Editing a minibinder against a putative anti-sigma factor kinase

The target is a putative anti-sigma regulatory factor, a serine/threonine protein kinase from Desulfovibrionaceae. The site is a helical surface with both hydrophobic and charged side chains, bordered by a glycine-rich loop.

Target sequence: MARVVRRTFTLRNSLQELDTLREHLEAFASECGLTPRSLFELNLILDELLTNVITYGFPGGGDHVILMDLGLDDDTMHVVMADDGEPFDPRQAPEPEMDGPLESRSIGGLGIHLVKSLVQEIDYQRAGGRNVLKLTKRMQRT

Starting binder, 69 residues: NMTIEEAYEIVNDNREKLYKYFPDGREAIDIVIEALKKGKSLEEIKKLLGKDPELAEVILEYAERQKAR

Predicted structure:
Amino acid sequence: MARVVRRTFTLRNSLQELDTLREHLEAFASECGLTPRSLFELNLILDELLTNVITYGFPGGGDHVILMDLGLDDDTMHVVMADDGEPFDPRQAPEPEMDGPLESRSIGGLGIHLVKSLVQEIDYQRAGGRNVLKLTKRMQRT
Amino acid sequence: NMTIEEAYEIVNDNREKLYKYFPDGREAIDIVIEALKKGKSLEEIKKLLGKDPELAEVILEYAERQKAR
């Protein structure tokens, strides 16, 4: 029976930490033998969510820590992302939108919509003075 | 916002990287690139892909994040 593979780490509330996140995800994927597509999708998901937390979760600024807990149990990834910022659900970040007429040849703007389509479950709660986001994603191994 | 022309340039410039992430999806990536070059919408591209329309969304989100850098 395969054991759960886990990786727990912290990030500062700075967009520079997106590179640190990517490094952790690459190491985790190598350890677990994840397919390149599974790693790519996981990185897209967490990059979007972490960007939203950093951008909107700390309006007063200051130094804060974001906890990341990754656990792979069989083929199901469990992610917990927790922070001590103001109450903010990263699934509800403002959509990028220009007031007035939209460019007729624009493409993209998927953001959280794509995140929700790529995961099995994603839930948010505010508990004990912390924001806690939990998601599950089915992964594939090489 | 990203224009279709910007998406084409970004996806095409990162073609080799995308092939590495999607080793079984090289034909699909080529379809996305060609469709973007011709100015096709996301819905038109998803229809062209048929079997894996979500790949178009994943590639375009990747391009959007590359643009933001």

The binder's fourth helix lies across target F40, L44, L114 and L118, while its N-terminus runs along the target loop at R105 and I107. All structures and binding effects here come from computer predictions, and none has been measured.

The first mutant is E61A. Binder E61 touches target L44 and L114 and hydrogen bonds to the G111 backbone, close to the acidic E48. The mutant is predicted to bind more tightly. Alanine rests against target L110 and L114, and binder E64 gains a hydrogen bond to the L110 backbone. Removing a negative charge from among leucines and beside another acid probably outweighs the lost bond. E61A is carried forward.

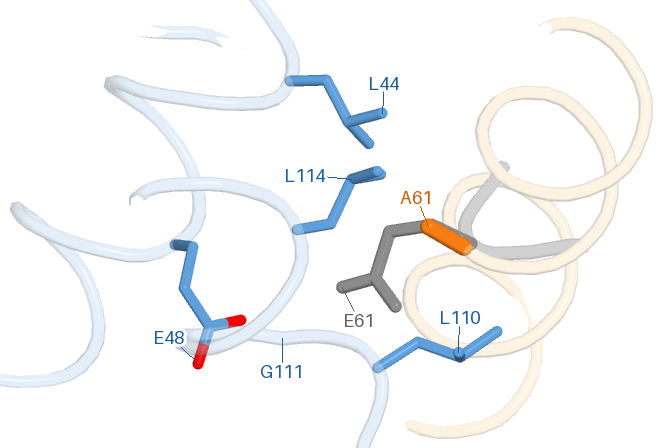
E61A amid target L44, E48, L110, G111 and L114, with the old side chain gray, the new one orange and the target blue. Only one of the repeated predictions is pictured each time, with dashes for its possible hydrogen bonds; the text counts only contacts that most of the models share.

Next come E54T and A61D together. Binder E54 touches target L118 near E41, and A61 touches L110 and L114. Predicted binding is far weaker than for the best design so far. T54 hardly reaches the target, and D61 lies against target L44 and L114. Returning an acid to that hydrophobic spot is a likely cause, though T54 may contribute.

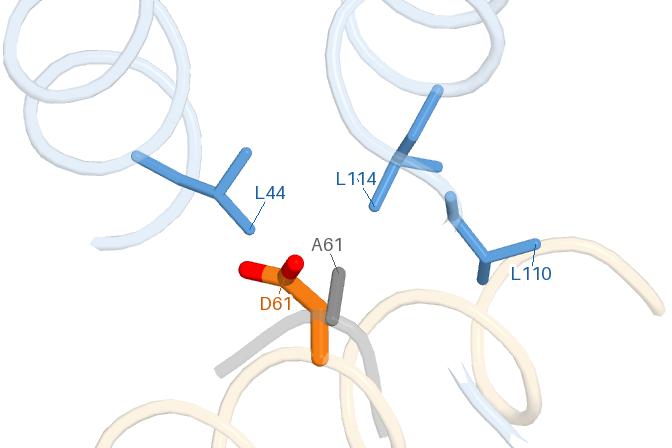
A61D with target L44, L110 and L114.

I4W comes paired with D52E. Binder I4 touches target R105 and I107, with a backbone hydrogen bond to R105, while D52 forms a salt bridge with R37. This mutant is predicted to bind much more weakly. E52 keeps the bridge, but W4 trades the R105 contacts for target L102. The large ring may disturb the pairing with the loop, although neither edit is tested alone.

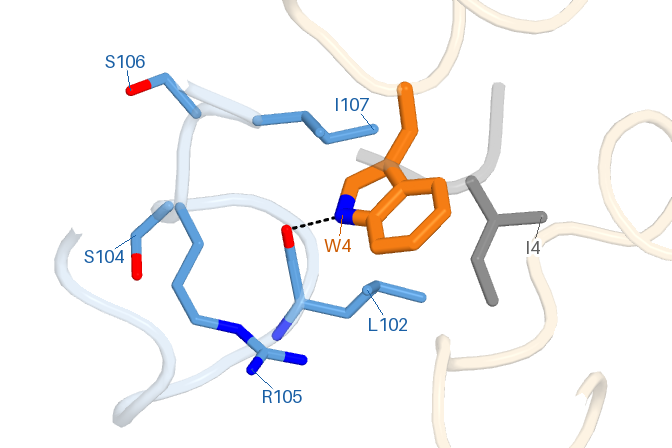
I4W beside target L102 and the S104 to I107 stretch.

L18N replaces a binder leucine that leans on target F40. The prediction is weaker binding. Asparagine makes no lasting contact, and binder Y21 loses its backbone hydrogen bond to target R37. A small polar group is presumably a poor partner for the F40 ring.

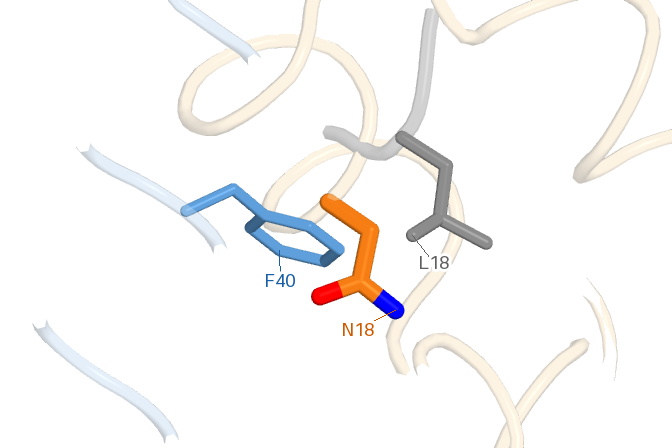
L18N next to target F40.

L55D changes a binder residue that only grazes target R37. It is predicted to bind more weakly. D55 forms a salt bridge with R37, but binder D52 loses its own, so the edit seems merely to move a bridge while giving up a hydrophobic side chain.

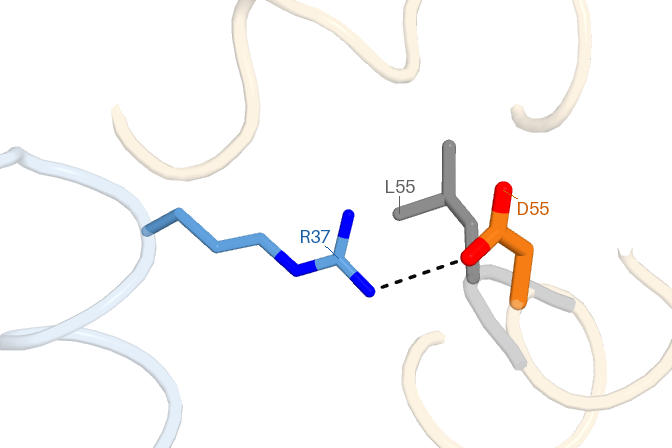
L55D next to target R37.

Y62W and K67H are made together. Binder Y62 lies against target F40, and K67 has no stable contact. The pair is predicted to bind more tightly. W62 still meets F40, H67 stays clear of the target, and binder L42 now reaches target L110. A broader ring may cover F40 better, but the credit cannot be divided. Both edits join the best design so far.

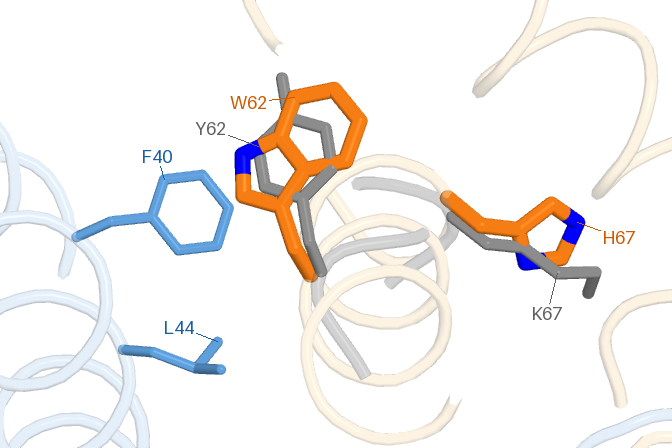
Y62W and K67H, with target F40 and L44.

L18D with L55W alters the binder leucines that touch target F40 and brush R37, respectively. Binding is predicted to be much weaker, and the binder cannot be placed reliably. A charge beside F40 would plausibly be unfavorable, in line with L18N, but the bulk of W55 could also matter.

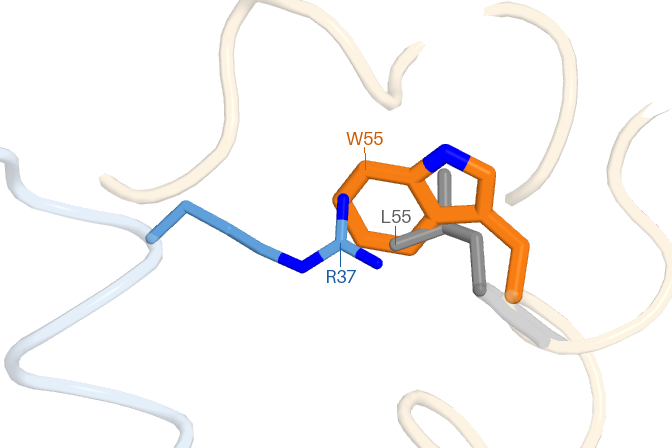
L55W with target R37.

E57W and V58Y change neighbors on the binder's fourth helix. E57 skims target L110 and L114, while V58 contacts F40, L114 and L118. The mutant is predicted to bind far more weakly. W57 makes new contacts with target G109, H113 and S117, yet Y58 no longer touches F40. Two large rings may keep the helix from seating properly.

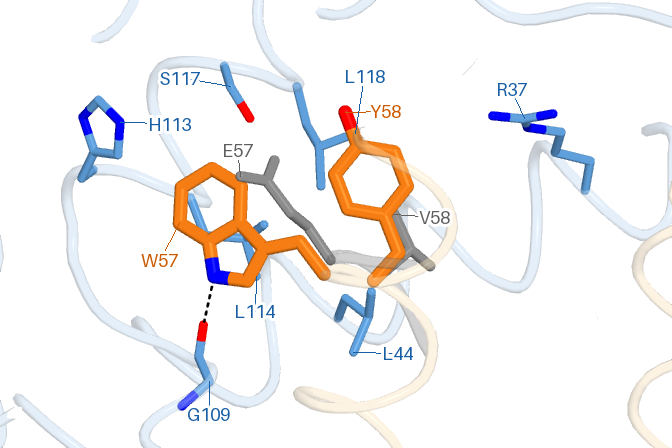
V58Y and E57W among target R37, L44, G109, H113, L114, S117 and L118.

E54Q neutralizes the binder glutamate that touches target L118 near the acidic E41. Predicted binding is essentially unchanged. Glutamine keeps the L118 contact and hydrogen bonds to target S117, which suggests that the repulsion costs little here. The edit is not kept.

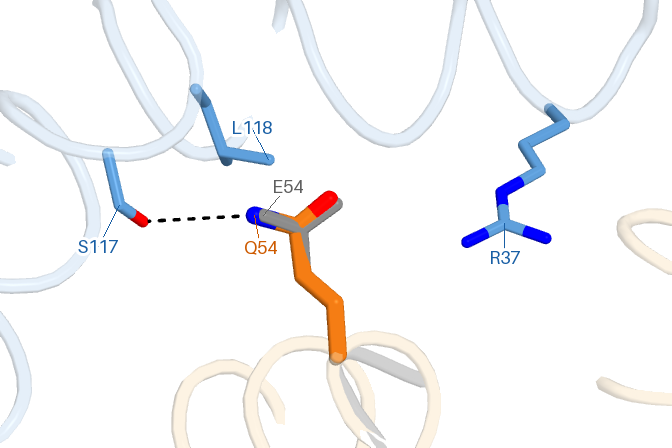
E54Q with target R37, S117 and L118.

N1W and A7I enlarge two binder residues at the fringe of the interface. N1 brushes target P96, S106 and I107, and A7 brushes I107. Much weaker binding is predicted, with no dependable bound arrangement. Crowding near the target loop is possible, but there are no trustworthy contacts to check.

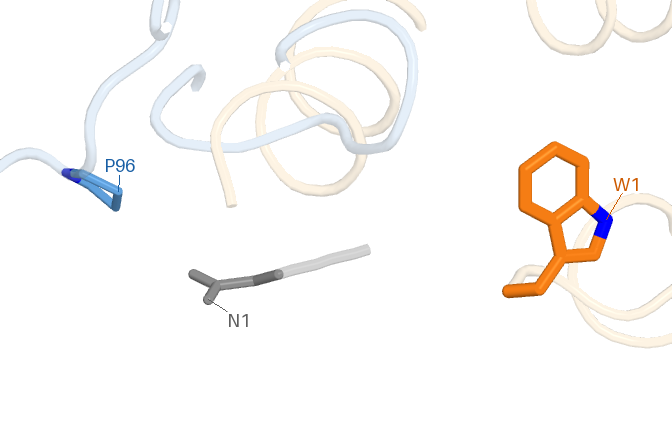
N1W near target P96, overlaid on the earlier design's pose.

Another mutant combines A7Y with R65K. Binder A7 lies just within reach of target I107, while R65 forms a salt bridge with D47 and a hydrogen bond with T51. It is predicted to bind far more weakly, and its position on the target is uncertain. Lysine keeps the charge but lacks arginine's spread of hydrogen bond donors, and tyrosine adds considerable bulk, so either could be responsible.

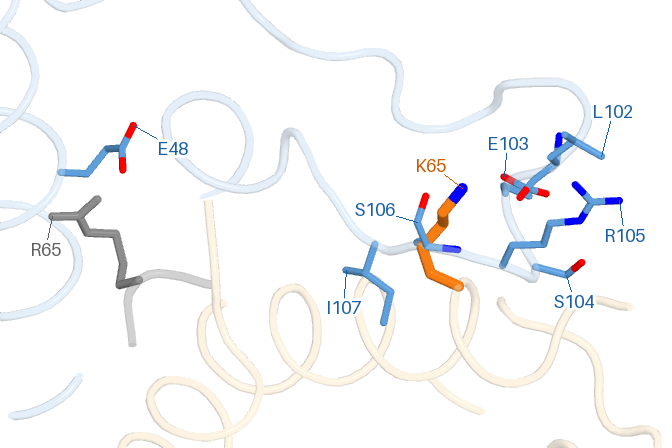
R65K overlaid on the earlier design's pose, with target E48 and L102 to I107.

F22Y adds a hydroxyl to the binder ring that sits against target R37 and F40. Predicted binding is much weaker. Tyrosine keeps both contacts, while binder L18 loses target F40 and binder E54 loses L118. The hydroxyl may shift the surrounding packing, though the contacts do not fully explain so large an effect.

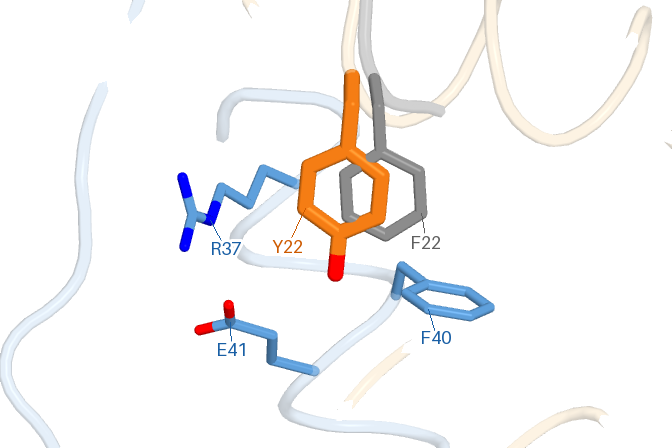
F22Y with target R37, F40 and E41.

R65Y replaces the binder arginine that engages target D47 and T51. This mutant is predicted to bind much more weakly. Tyrosine touches target L44 and D47 and hydrogen bonds to E48, but the salt bridge and the T51 bond are gone. A neutral ring appears to be a poor substitute for a positive charge at this acidic patch.

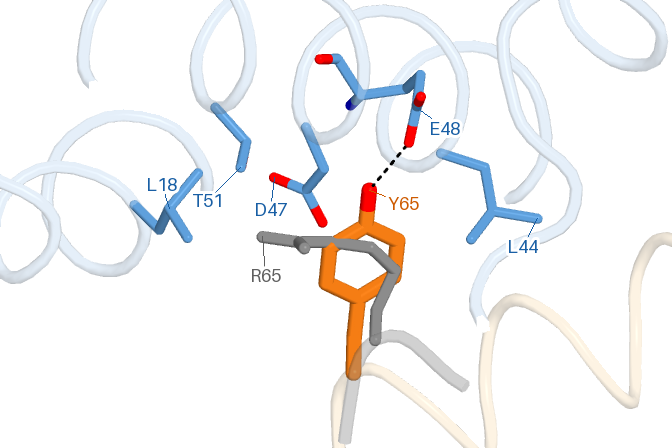
R65Y with target L18, L44, D47, E48 and T51.

E54Q returns, now with V58L. Binder E54 touches target L118 near E41, and V58 touches F40, L114 and L118. The prediction is tighter binding. Q54 makes only glancing contacts, while L58 keeps valine's partners and also reaches target E41 and L44. Since E54Q alone made little difference, the gain probably comes from leucine filling the space between the target helices. Both edits are carried forward.

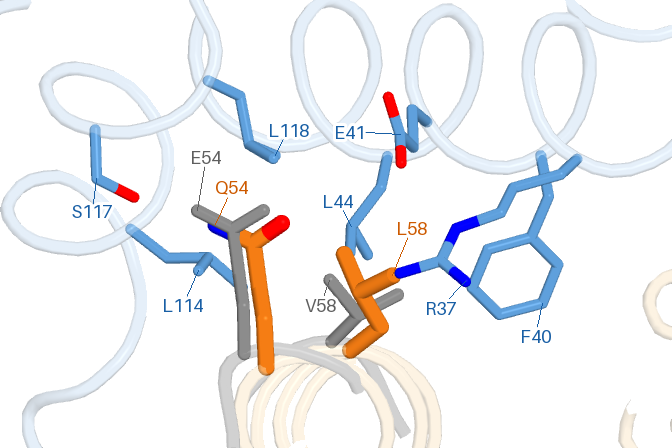
V58L and E54Q with target R37, F40, E41, L44, L114, S117 and L118.

E5Q edits a binder residue with no persistent target contact. It is predicted to bind about as tightly as the best design so far. Glutamine makes no contact either, so the charge here seems unimportant, and E5 stays.

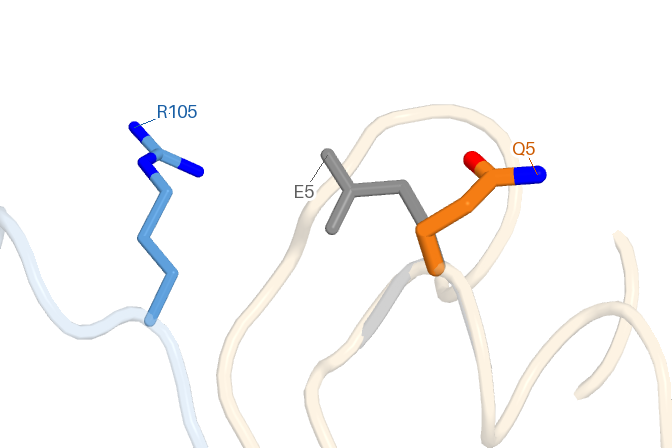
E5Q with target R105.

M2E and F22K affect separate parts of the interface. Binder M2 lies against target I107 and shares a backbone hydrogen bond with it, while F22 contacts R37 and F40. Predicted binding is far weaker, and no reliable complex emerges. Both edits put charges on hydrophobic contacts, and K22 might also repel target R37.

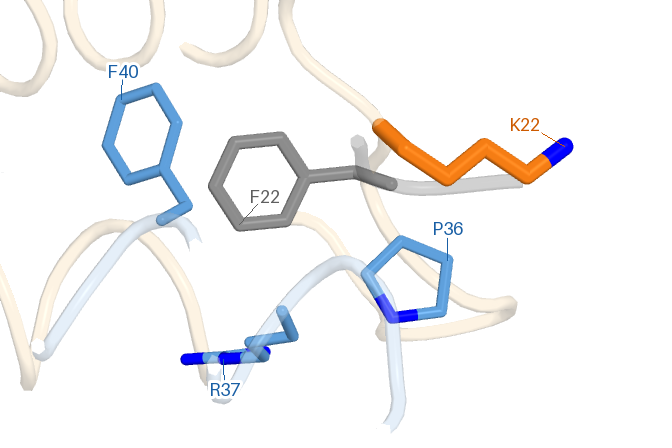
F22K overlaid on the earlier design's pose, with target P36, R37 and F40.

F22Q is combined with R69I. Binder F22 meets target R37 and F40, and R69 touches the target's L18 and forms a salt bridge with D47. The mutant is predicted to bind more weakly. Q22 keeps both partners and hydrogen bonds to the target P36 backbone, but binder Y21 loses its bond to R37. I69 keeps target L18 without the bridge. Losing either the ring or the charge could explain the result.

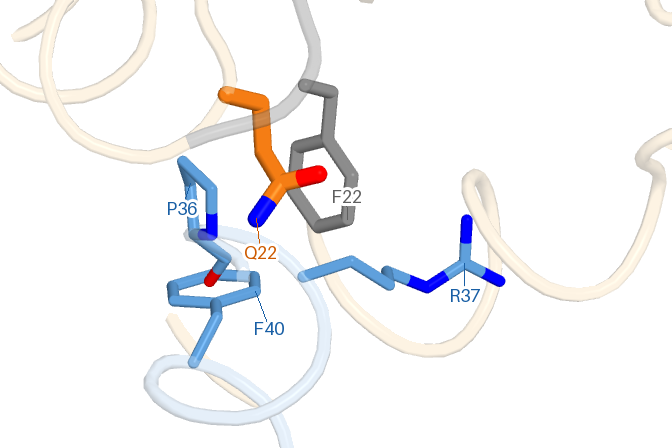
F22Q with target P36, R37 and F40.

L55M comes with R65S. Binder L55 grazes target R37, while R65 now bridges both D47 and E48 and hydrogen bonds to T51. Weaker binding is predicted. M55 remains peripheral, and S65 holds no contact with the target. Losing arginine's polar network is the likelier cause, consistent with R65Y.

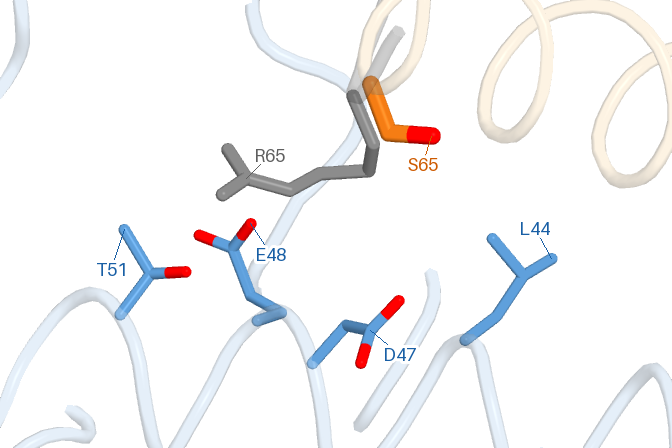
R65S with target L44, D47, E48 and T51.

The best design overall carries E54Q, V58L, E61A, Y62W and K67H. It is predicted to bind much more tightly than the starting binder, and its interface is modelled with confidence.

Final sequence: NMTIEEAYEIVNDNREKLYKYFPDGREAIDIVIEALKKGKSLEEIKKLLGKDPQLAELILAWAERQHAR

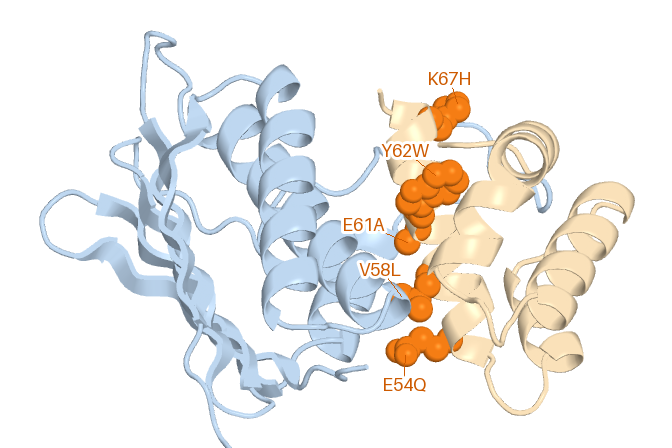
The final complex, with the target pale blue, the binder pale orange and the changed side chains as orange spheres.

The predictions favor a binder that surrounds target F40 with hydrophobic side chains, here L18, Y21, F22, L58 and W62. Size appears to matter, with leucine suiting binder position 58 between target F40, L44, L114 and L118, and a small, uncharged alanine suiting position 61. At the edges, the favored design has arginine at 65 facing target D47, E48 and T51, supported by binder R69, and D52 facing target R37. Binder M2 and I4 pair with the target loop through their backbones and cover I107, while binder positions 5 and 54 accept either glutamate or glutamine.

The predictions argue against an acid at binder position 61 or 55, polar replacements at 18 or 22, even tyrosine at 22, and giving up arginine at 65. Added bulk near the binder's N-terminus, or rings at 57 and 58 together, also fares poorly, though that evidence comes only from paired edits.